Q: What chemical problem does this site pose?

A: The target is a ribonuclease from Campylobacterota, possibly just one domain of it. The site is largely helical and mixes leucines and tyrosines with lysines and acids, so a binder must cover greasy surface while accommodating charges that prefer water. Every structure and outcome here is a model's prediction, plausible perhaps, but never measured.

Q: The target sequence is MDLFICKDEVICGIDEAGRGSVAGSLFVCGVKCSINDISDIRDIDDSKKLSREKRDRIFNLVKKKNLAYFVMKFSANDIDNHGISKCMNEGLSTIMYNLDSKRYLFDGNTNFGVSKIECIIKGDSKIPQISLASIIAKSLKDKESDELHLAYPLYEINKHKGYATKKHIELINLYGLSQIHRKSFKIKKYYR

The starting minibinder, 88 residues long, is GLLEELRAAIDELDRASREFRAAGRNRPISFRGVDFDEAPTFLEVAEARVANQRVIADRLERGEIPVPDEAQRELIEQLREFAAVLRQ

Calling the best design so far the baseline, what does R49Q+A83V do?

A: This mutant scores below the start. It removes a positive charge from binder helix 2 and adds a branched side chain to helix 3. Neither design has a reliable placement on the target, so contacts cannot explain the drop.

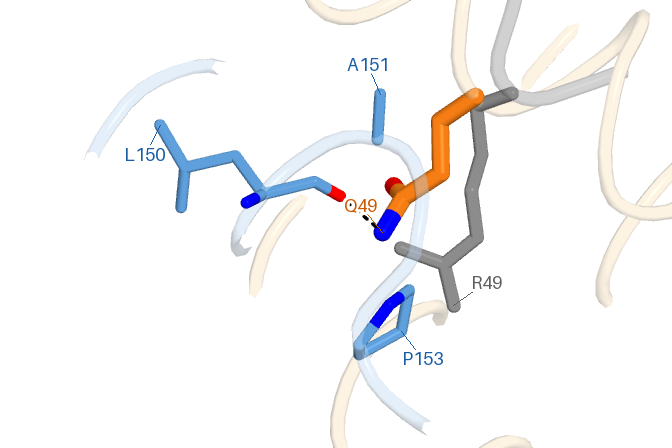
R49Q is shown with target Leu150, Ala151 and Pro153, the old side chain in gray, the new in orange and the target residues in blue. Throughout, dashed lines are the polar contacts of just the one model drawn; the discussion ignores those that don't recur across predictions.

Q: What about F31Y+F36E?

A: Predicted affinity is lower. Binder strand 1 gains a hydroxyl, and strand 2 trades an aromatic ring for an acid. How the proteins would meet remains uncertain.

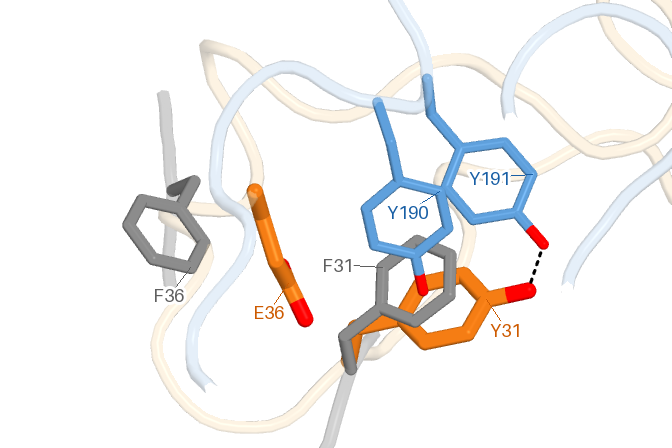
F31Y+F36E appears with target Tyr190 and Tyr191, the old binder laid onto the new pose.

Q: And P68K+L75M?

A: The model finds it less likely to bind. A rigid loop proline becomes a flexible lysine and a helix 3 leucine becomes unbranched methionine, with no dependable interface to interpret.

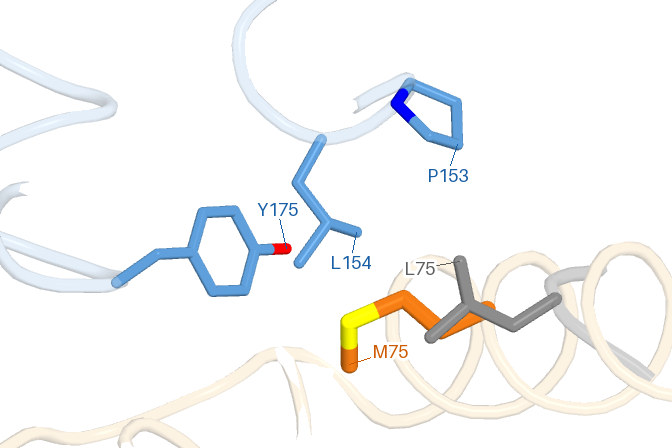
L75M is drawn with target Pro153, Leu154 and Tyr175.

Q: How does F31V+R49W fare?

A: It scores below the baseline. Shrinking the strand 1 side chain while putting a bulky indole on helix 2 leaves the binder without a settled position.

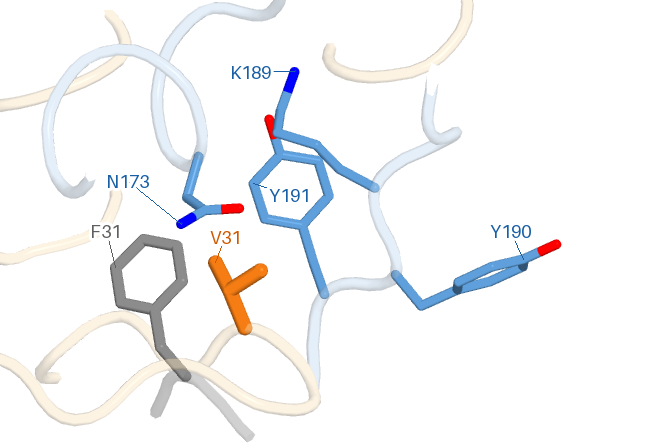
F31V appears with target Asn173, Lys189, Tyr190 and Tyr191, the old binder overlaid on the new pose.

Q: What comes of R59W+L75Y?

A: Predicted affinity falls. Binder helices 2 and 3 each gain an aromatic side chain, but the extra ring surface brings no clear docking arrangement.

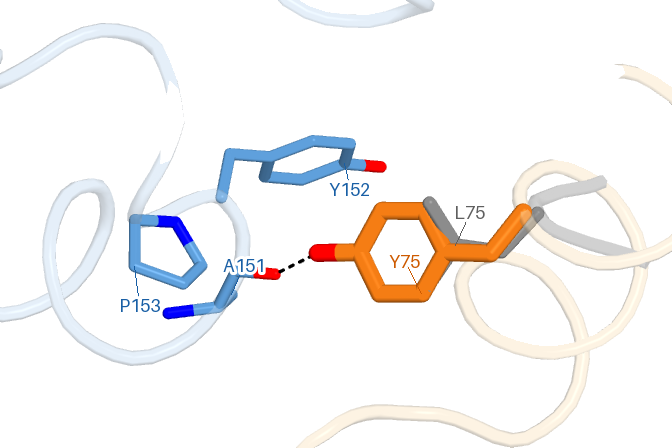
L75Y appears with target Ala151, Tyr152 and Pro153, the old binder laid onto the new pose.

Q: And A39Q+L75A?

A: This also scores below the start, which remains the baseline. Helix 2 gains an amide and helix 3 loses hydrophobic bulk, and the placement is too uncertain to supply a reason.

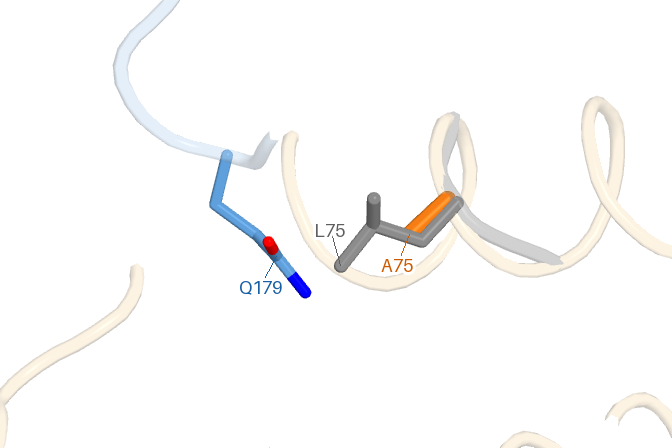
L75A appears with target Gln179, the old binder overlaid on the new pose.

Q: What does N52H+R59K do?

A: It is more likely to bind, by the model, and both swaps enter the baseline. The binder now has a credible pose. Its His52, on helix 2, rests against target Tyr152, Tyr155 and Ser178 and hydrogen bonds to Tyr155. Histidine offers a flat ring with polar nitrogens, a plausible match for tyrosines. Binder Lys59 makes no lasting contact, which points toward His52, though the pair's effects are not separated.

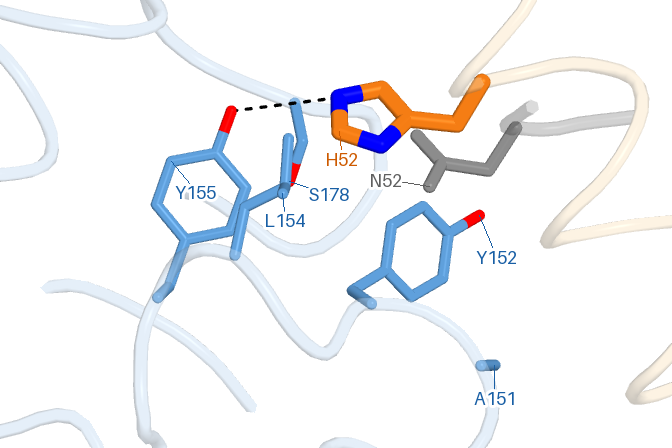
N52H is shown with target Ala151, Tyr152, Leu154, Tyr155 and Ser178.

Q: From there, what about K59I+A71G?

A: Predicted affinity is far lower, and the pose becomes unreliable. In the baseline, binder Lys59 has no steady partner and Ala71 only grazes target Tyr175, so contacts explain little. Glycine and beta-branched isoleucine both favor helices less than the residues they replace, which might unsettle the binder.

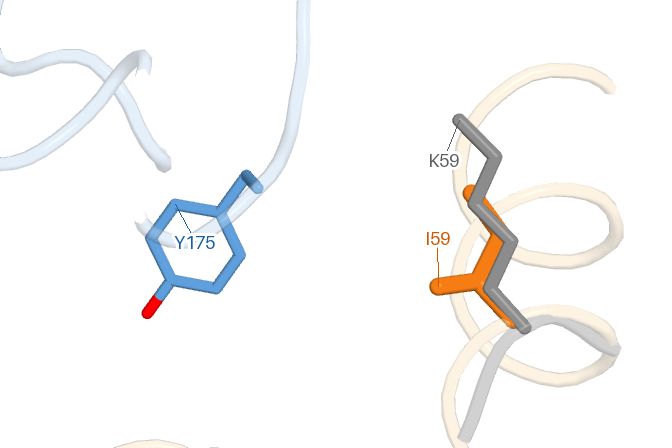
K59I appears with target Tyr175, the mutant laid onto the earlier design's pose.

Q: How about F36W+H52K?

A: It scores far below the baseline, with no trustworthy placement. Before the swaps, binder Phe36 on strand 2 lies against target Phe59 and Leu140, while His52 meets the target's tyrosines. Tryptophan may crowd the first patch, and lysine lacks a ring for the second. Either could be responsible.

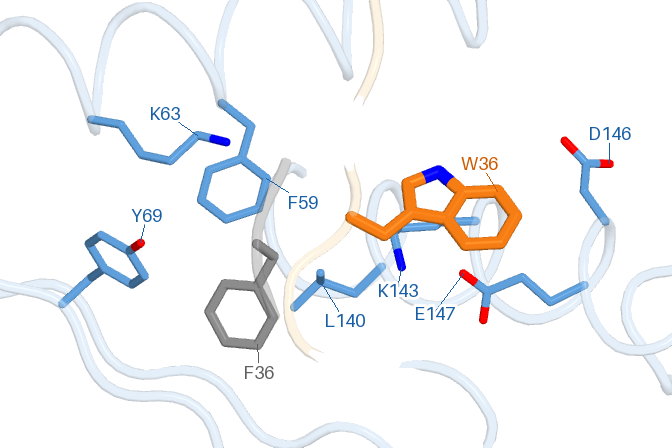
F36W appears with target Phe59, Lys63, Tyr69, Leu140, Lys143, Asp146 and Glu147, the mutant overlaid on the earlier pose.

Q: What happens with G33S+A48W?

A: The model makes binding far less likely and no longer settles on a pose. Binder Ala48 on helix 2 sits against target Tyr152 in the baseline, where an indole may simply not fit. Binder Gly33 merely brushes target Asp56, but its loop could depend on glycine's flexibility.

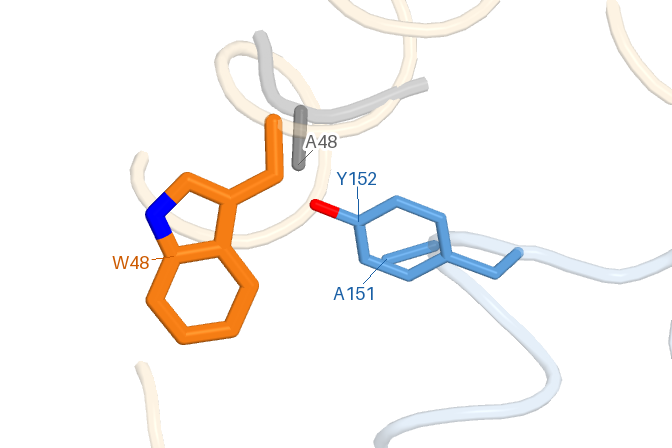
A48W is drawn with target Ala151 and Tyr152.

Q: And V34F+L75F?

A: Predicted affinity drops steeply. In the baseline, binder Val34 on strand 2 contacts target Asp56, Phe59 and Lys143, and binder Leu75 meets target Leu154. The mutant has no dependable pose. Both swaps keep hydrophobic character, so size or shape is the likelier problem.

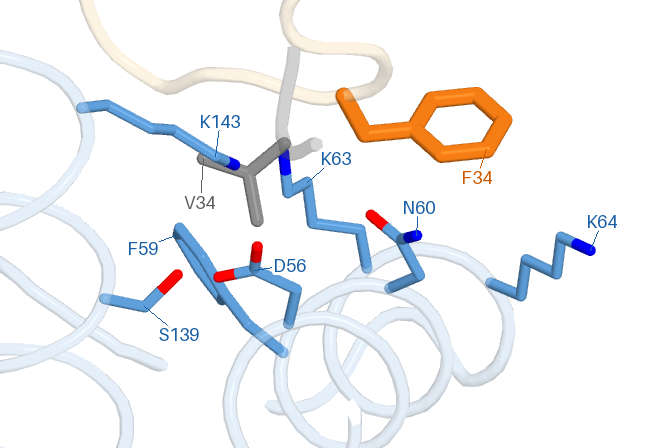
V34F is shown with target Asp56, Phe59, Asn60, Lys63, Lys64, Ser139 and Lys143.

Q: What does Q53F+I56M give?

A: It lands far below the baseline and loses its defined placement. On binder helix 2, the original Gln53 only skims target Leu154, while Ile56 nestles against target Leu154 and Tyr175. Flexible methionine may fill that space less snugly, or the new ring may intrude beside it.

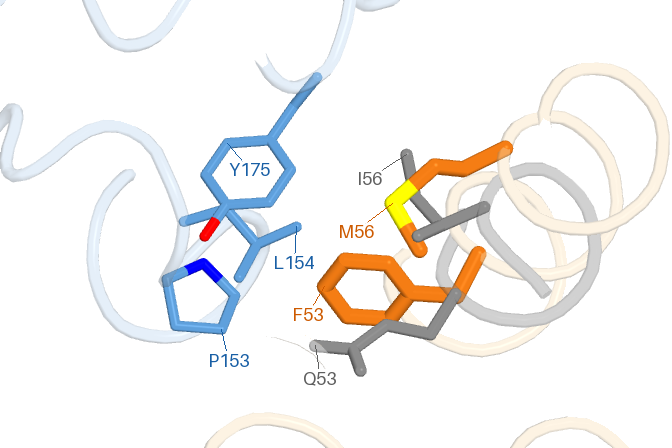
Q53F+I56M is drawn with target Pro153, Leu154 and Tyr175.

Q: How does R15E+D37R fare?

A: Predicted affinity is far higher, and this mutant becomes the baseline. Binder position 15, on helix 1, has no steady contact before or after. Loop residue Asp37 lightly touches target Lys143, whereas Arg37 lies near target Lys63, a pairing of like charges that hardly explains a gain.

The pose shifts, however. Binder Val34 now meets target Asp146 and Leu150, and the backbone of binder Asp35 hydrogen bonds to target Lys143. Binder Phe31 leaves target Asp146, binder Pro40 leaves target Glu147, and His52 loses its hydrogen bond to target Tyr155. The benefit may come from this reseating, but neither swap can be credited alone.

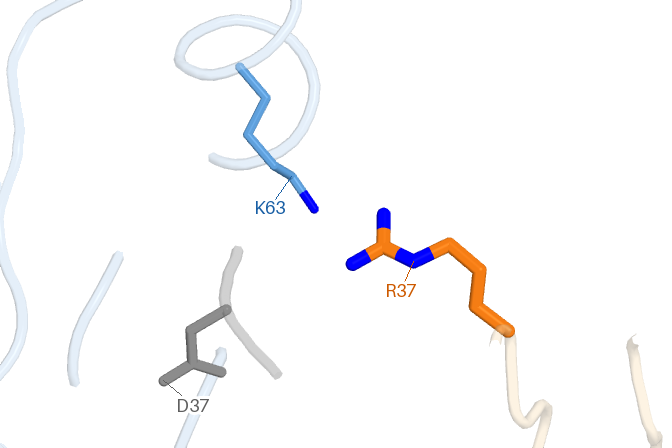
D37R appears with target Lys63, the old binder laid onto the new pose.

Q: What about R49N+A71K?

A: It scores about level, so the baseline stays. Like Arg49, binder Asn49 hydrogen bonds to the backbone of target Leu150 and touches Ala151, but it misses Pro153. Binder Lys71 reaches target Leu154, where Ala71 has no steady contact, and binder Gln78 adds a hydrogen bond to the Leu150 backbone. Gains and losses may cancel.

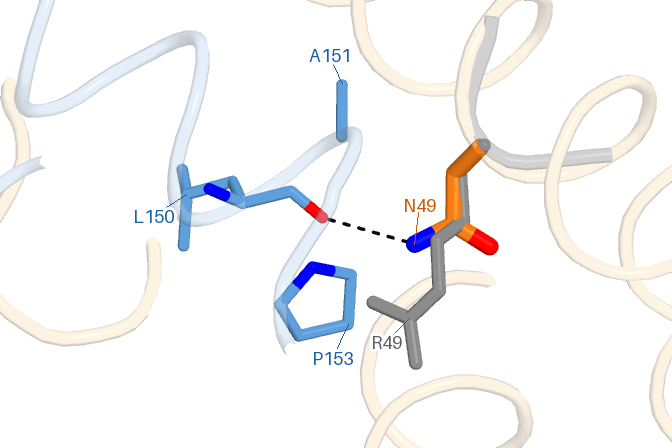
R49N is shown with target Leu150, Ala151 and Pro153.

Q: And D35E+Q78L?

A: By the model, it is less likely to bind. Binder Glu35 keeps the backbone hydrogen bond to target Lys143, binder Leu78 presses on target Pro153 where glutamine only grazes it, and Arg37 is no longer close to target Lys63. These changes look harmless or helpful, so the contacts leave the decline unexplained.

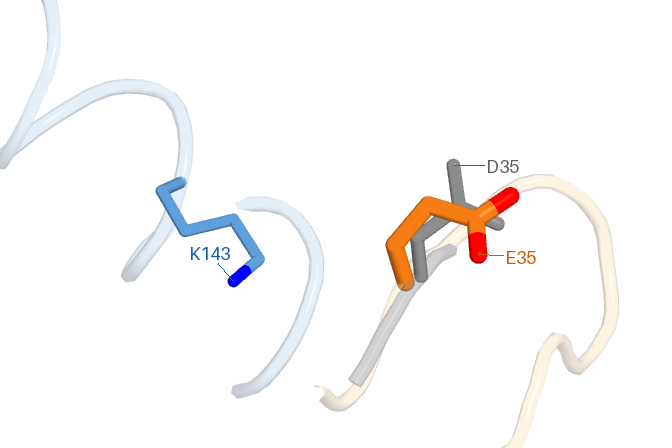
D35E is drawn with target Lys143.

Q: What comes of R49L+H52N?

A: Predicted affinity is lower. Binder Leu49 still covers target Ala151 and Pro153, but its side chain cannot hydrogen bond to the Leu150 backbone. Binder Asn52 keeps target Tyr152 and loses Tyr155. The baseline's hydrogen bond from binder Lys59 to the backbone of target Tyr175 also goes. Binder Gln78 picks up a bond to the Leu150 backbone, apparently too little to compensate.

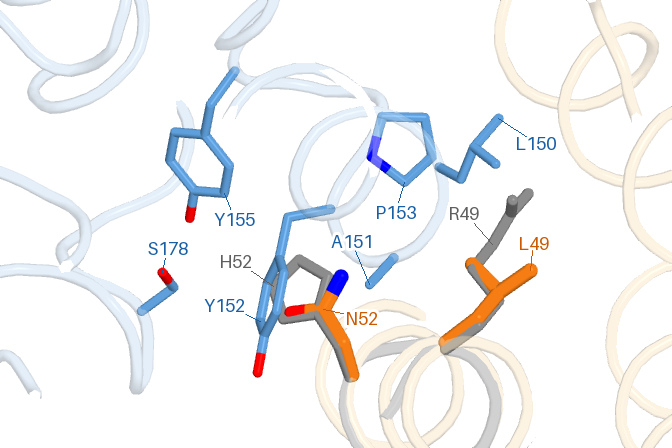
R49L+H52N is shown with target Leu150, Ala151, Tyr152, Pro153, Tyr155 and Ser178.

Q: How about F31I+R37D?

A: It scores far below the baseline. Binder Ile31 keeps phenylalanine's contact with target Leu150 and adds Glu147, while Asp37 has no steady partner. The pose shifts, bringing binder Ile29, Pro40 and Ala48 against target Leu150, Glu147 and Ala151, respectively. Yet binder Val34 loses target Asp146 and Leu150, and binder Asp35 loses its backbone bond to target Lys143. Those same contacts arrive with R15E+D37R, suggesting that position 37 influences the pose, although F31I may contribute.

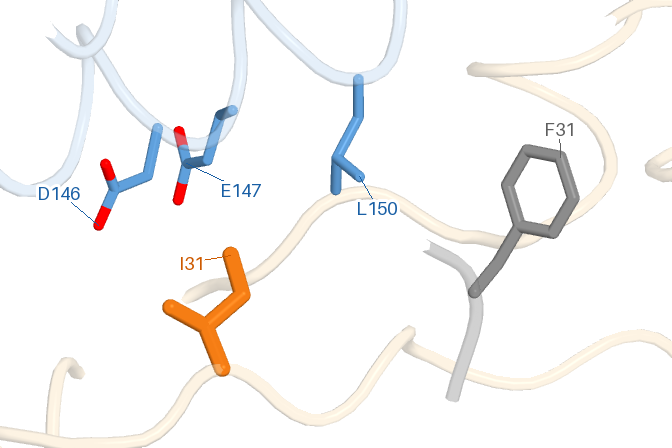
F31I appears with target Asp146, Glu147 and Leu150, the old binder overlaid on the new pose.

Q: What does R32K+L75A do?

A: Binding is far less likely by the model, and no reliable pose remains. In the baseline, binder loop residue Arg32 leans on target Leu150, and binder Leu75 covers target Pro153 and Leu154. Lysine keeps the charge but lacks arginine's flat tip, and alanine is probably too short to replace leucine. Either loss could matter.

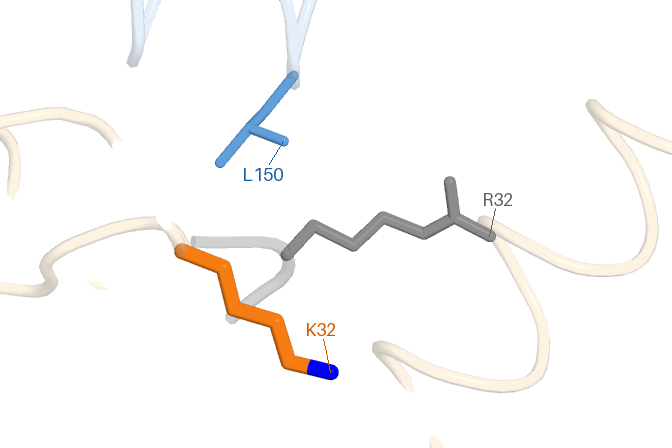
R32K appears with target Leu150, the mutant laid onto the earlier design's pose.

Q: Which design is best overall?

A: The one carrying R15E+D37R+N52H+R59K, which scores far above the start and has a confidently predicted interface. Its sequence is GLLEELRAAIDELDEASREFRAAGRNRPISFRGVDFREAPTFLEVAEARVAHQRVIADKLERGEIPVPDEAQRELIEQLREFAAVLRQ

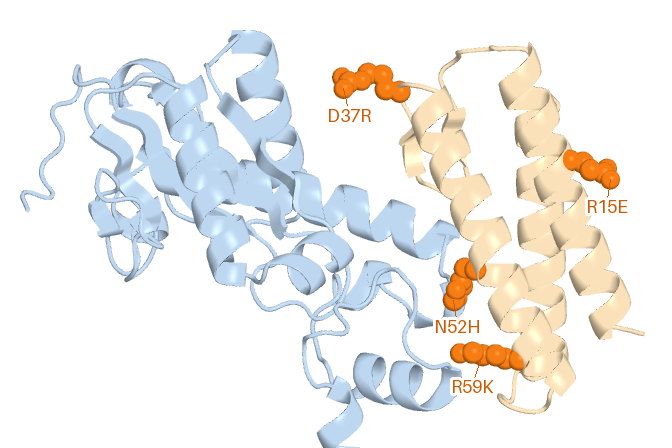
The whole final complex shows the target in pale blue and the binder in pale orange, with side chains that differ from the start as orange spheres.

Q: What does this target want from a binder?

A: The predictions favor a largely hydrophobic cover for target Leu150, supplied by binder Phe31, Arg32, Val34, Phe36, Val45 and Phe82. They also favor medium aliphatic side chains, binder Ile56 and Leu75, on target Leu154, with binder Ile65 and Pro66 against target Tyr175 and Leu174. Target Tyr152 appears to suit a small residue at binder position 48 and a polar ring at 52 that also reaches Tyr155.

Hydrogen bonds involving backbone complete the modelled interface: binder Arg49 to target Leu150, binder Lys59 to target Tyr175, and binder Asp35 to target Lys143. Position 49 seems to suit a donor, with asparagine tolerated alongside A71K. Arginine is favored over aspartate at binder position 37, though never compared in isolation.

The predictions argue against larger aromatics at binder positions 34, 36 and 48, trimming Leu75, and giving up His52. Each warning rests on paired swaps, so the blame on any single position is an inference.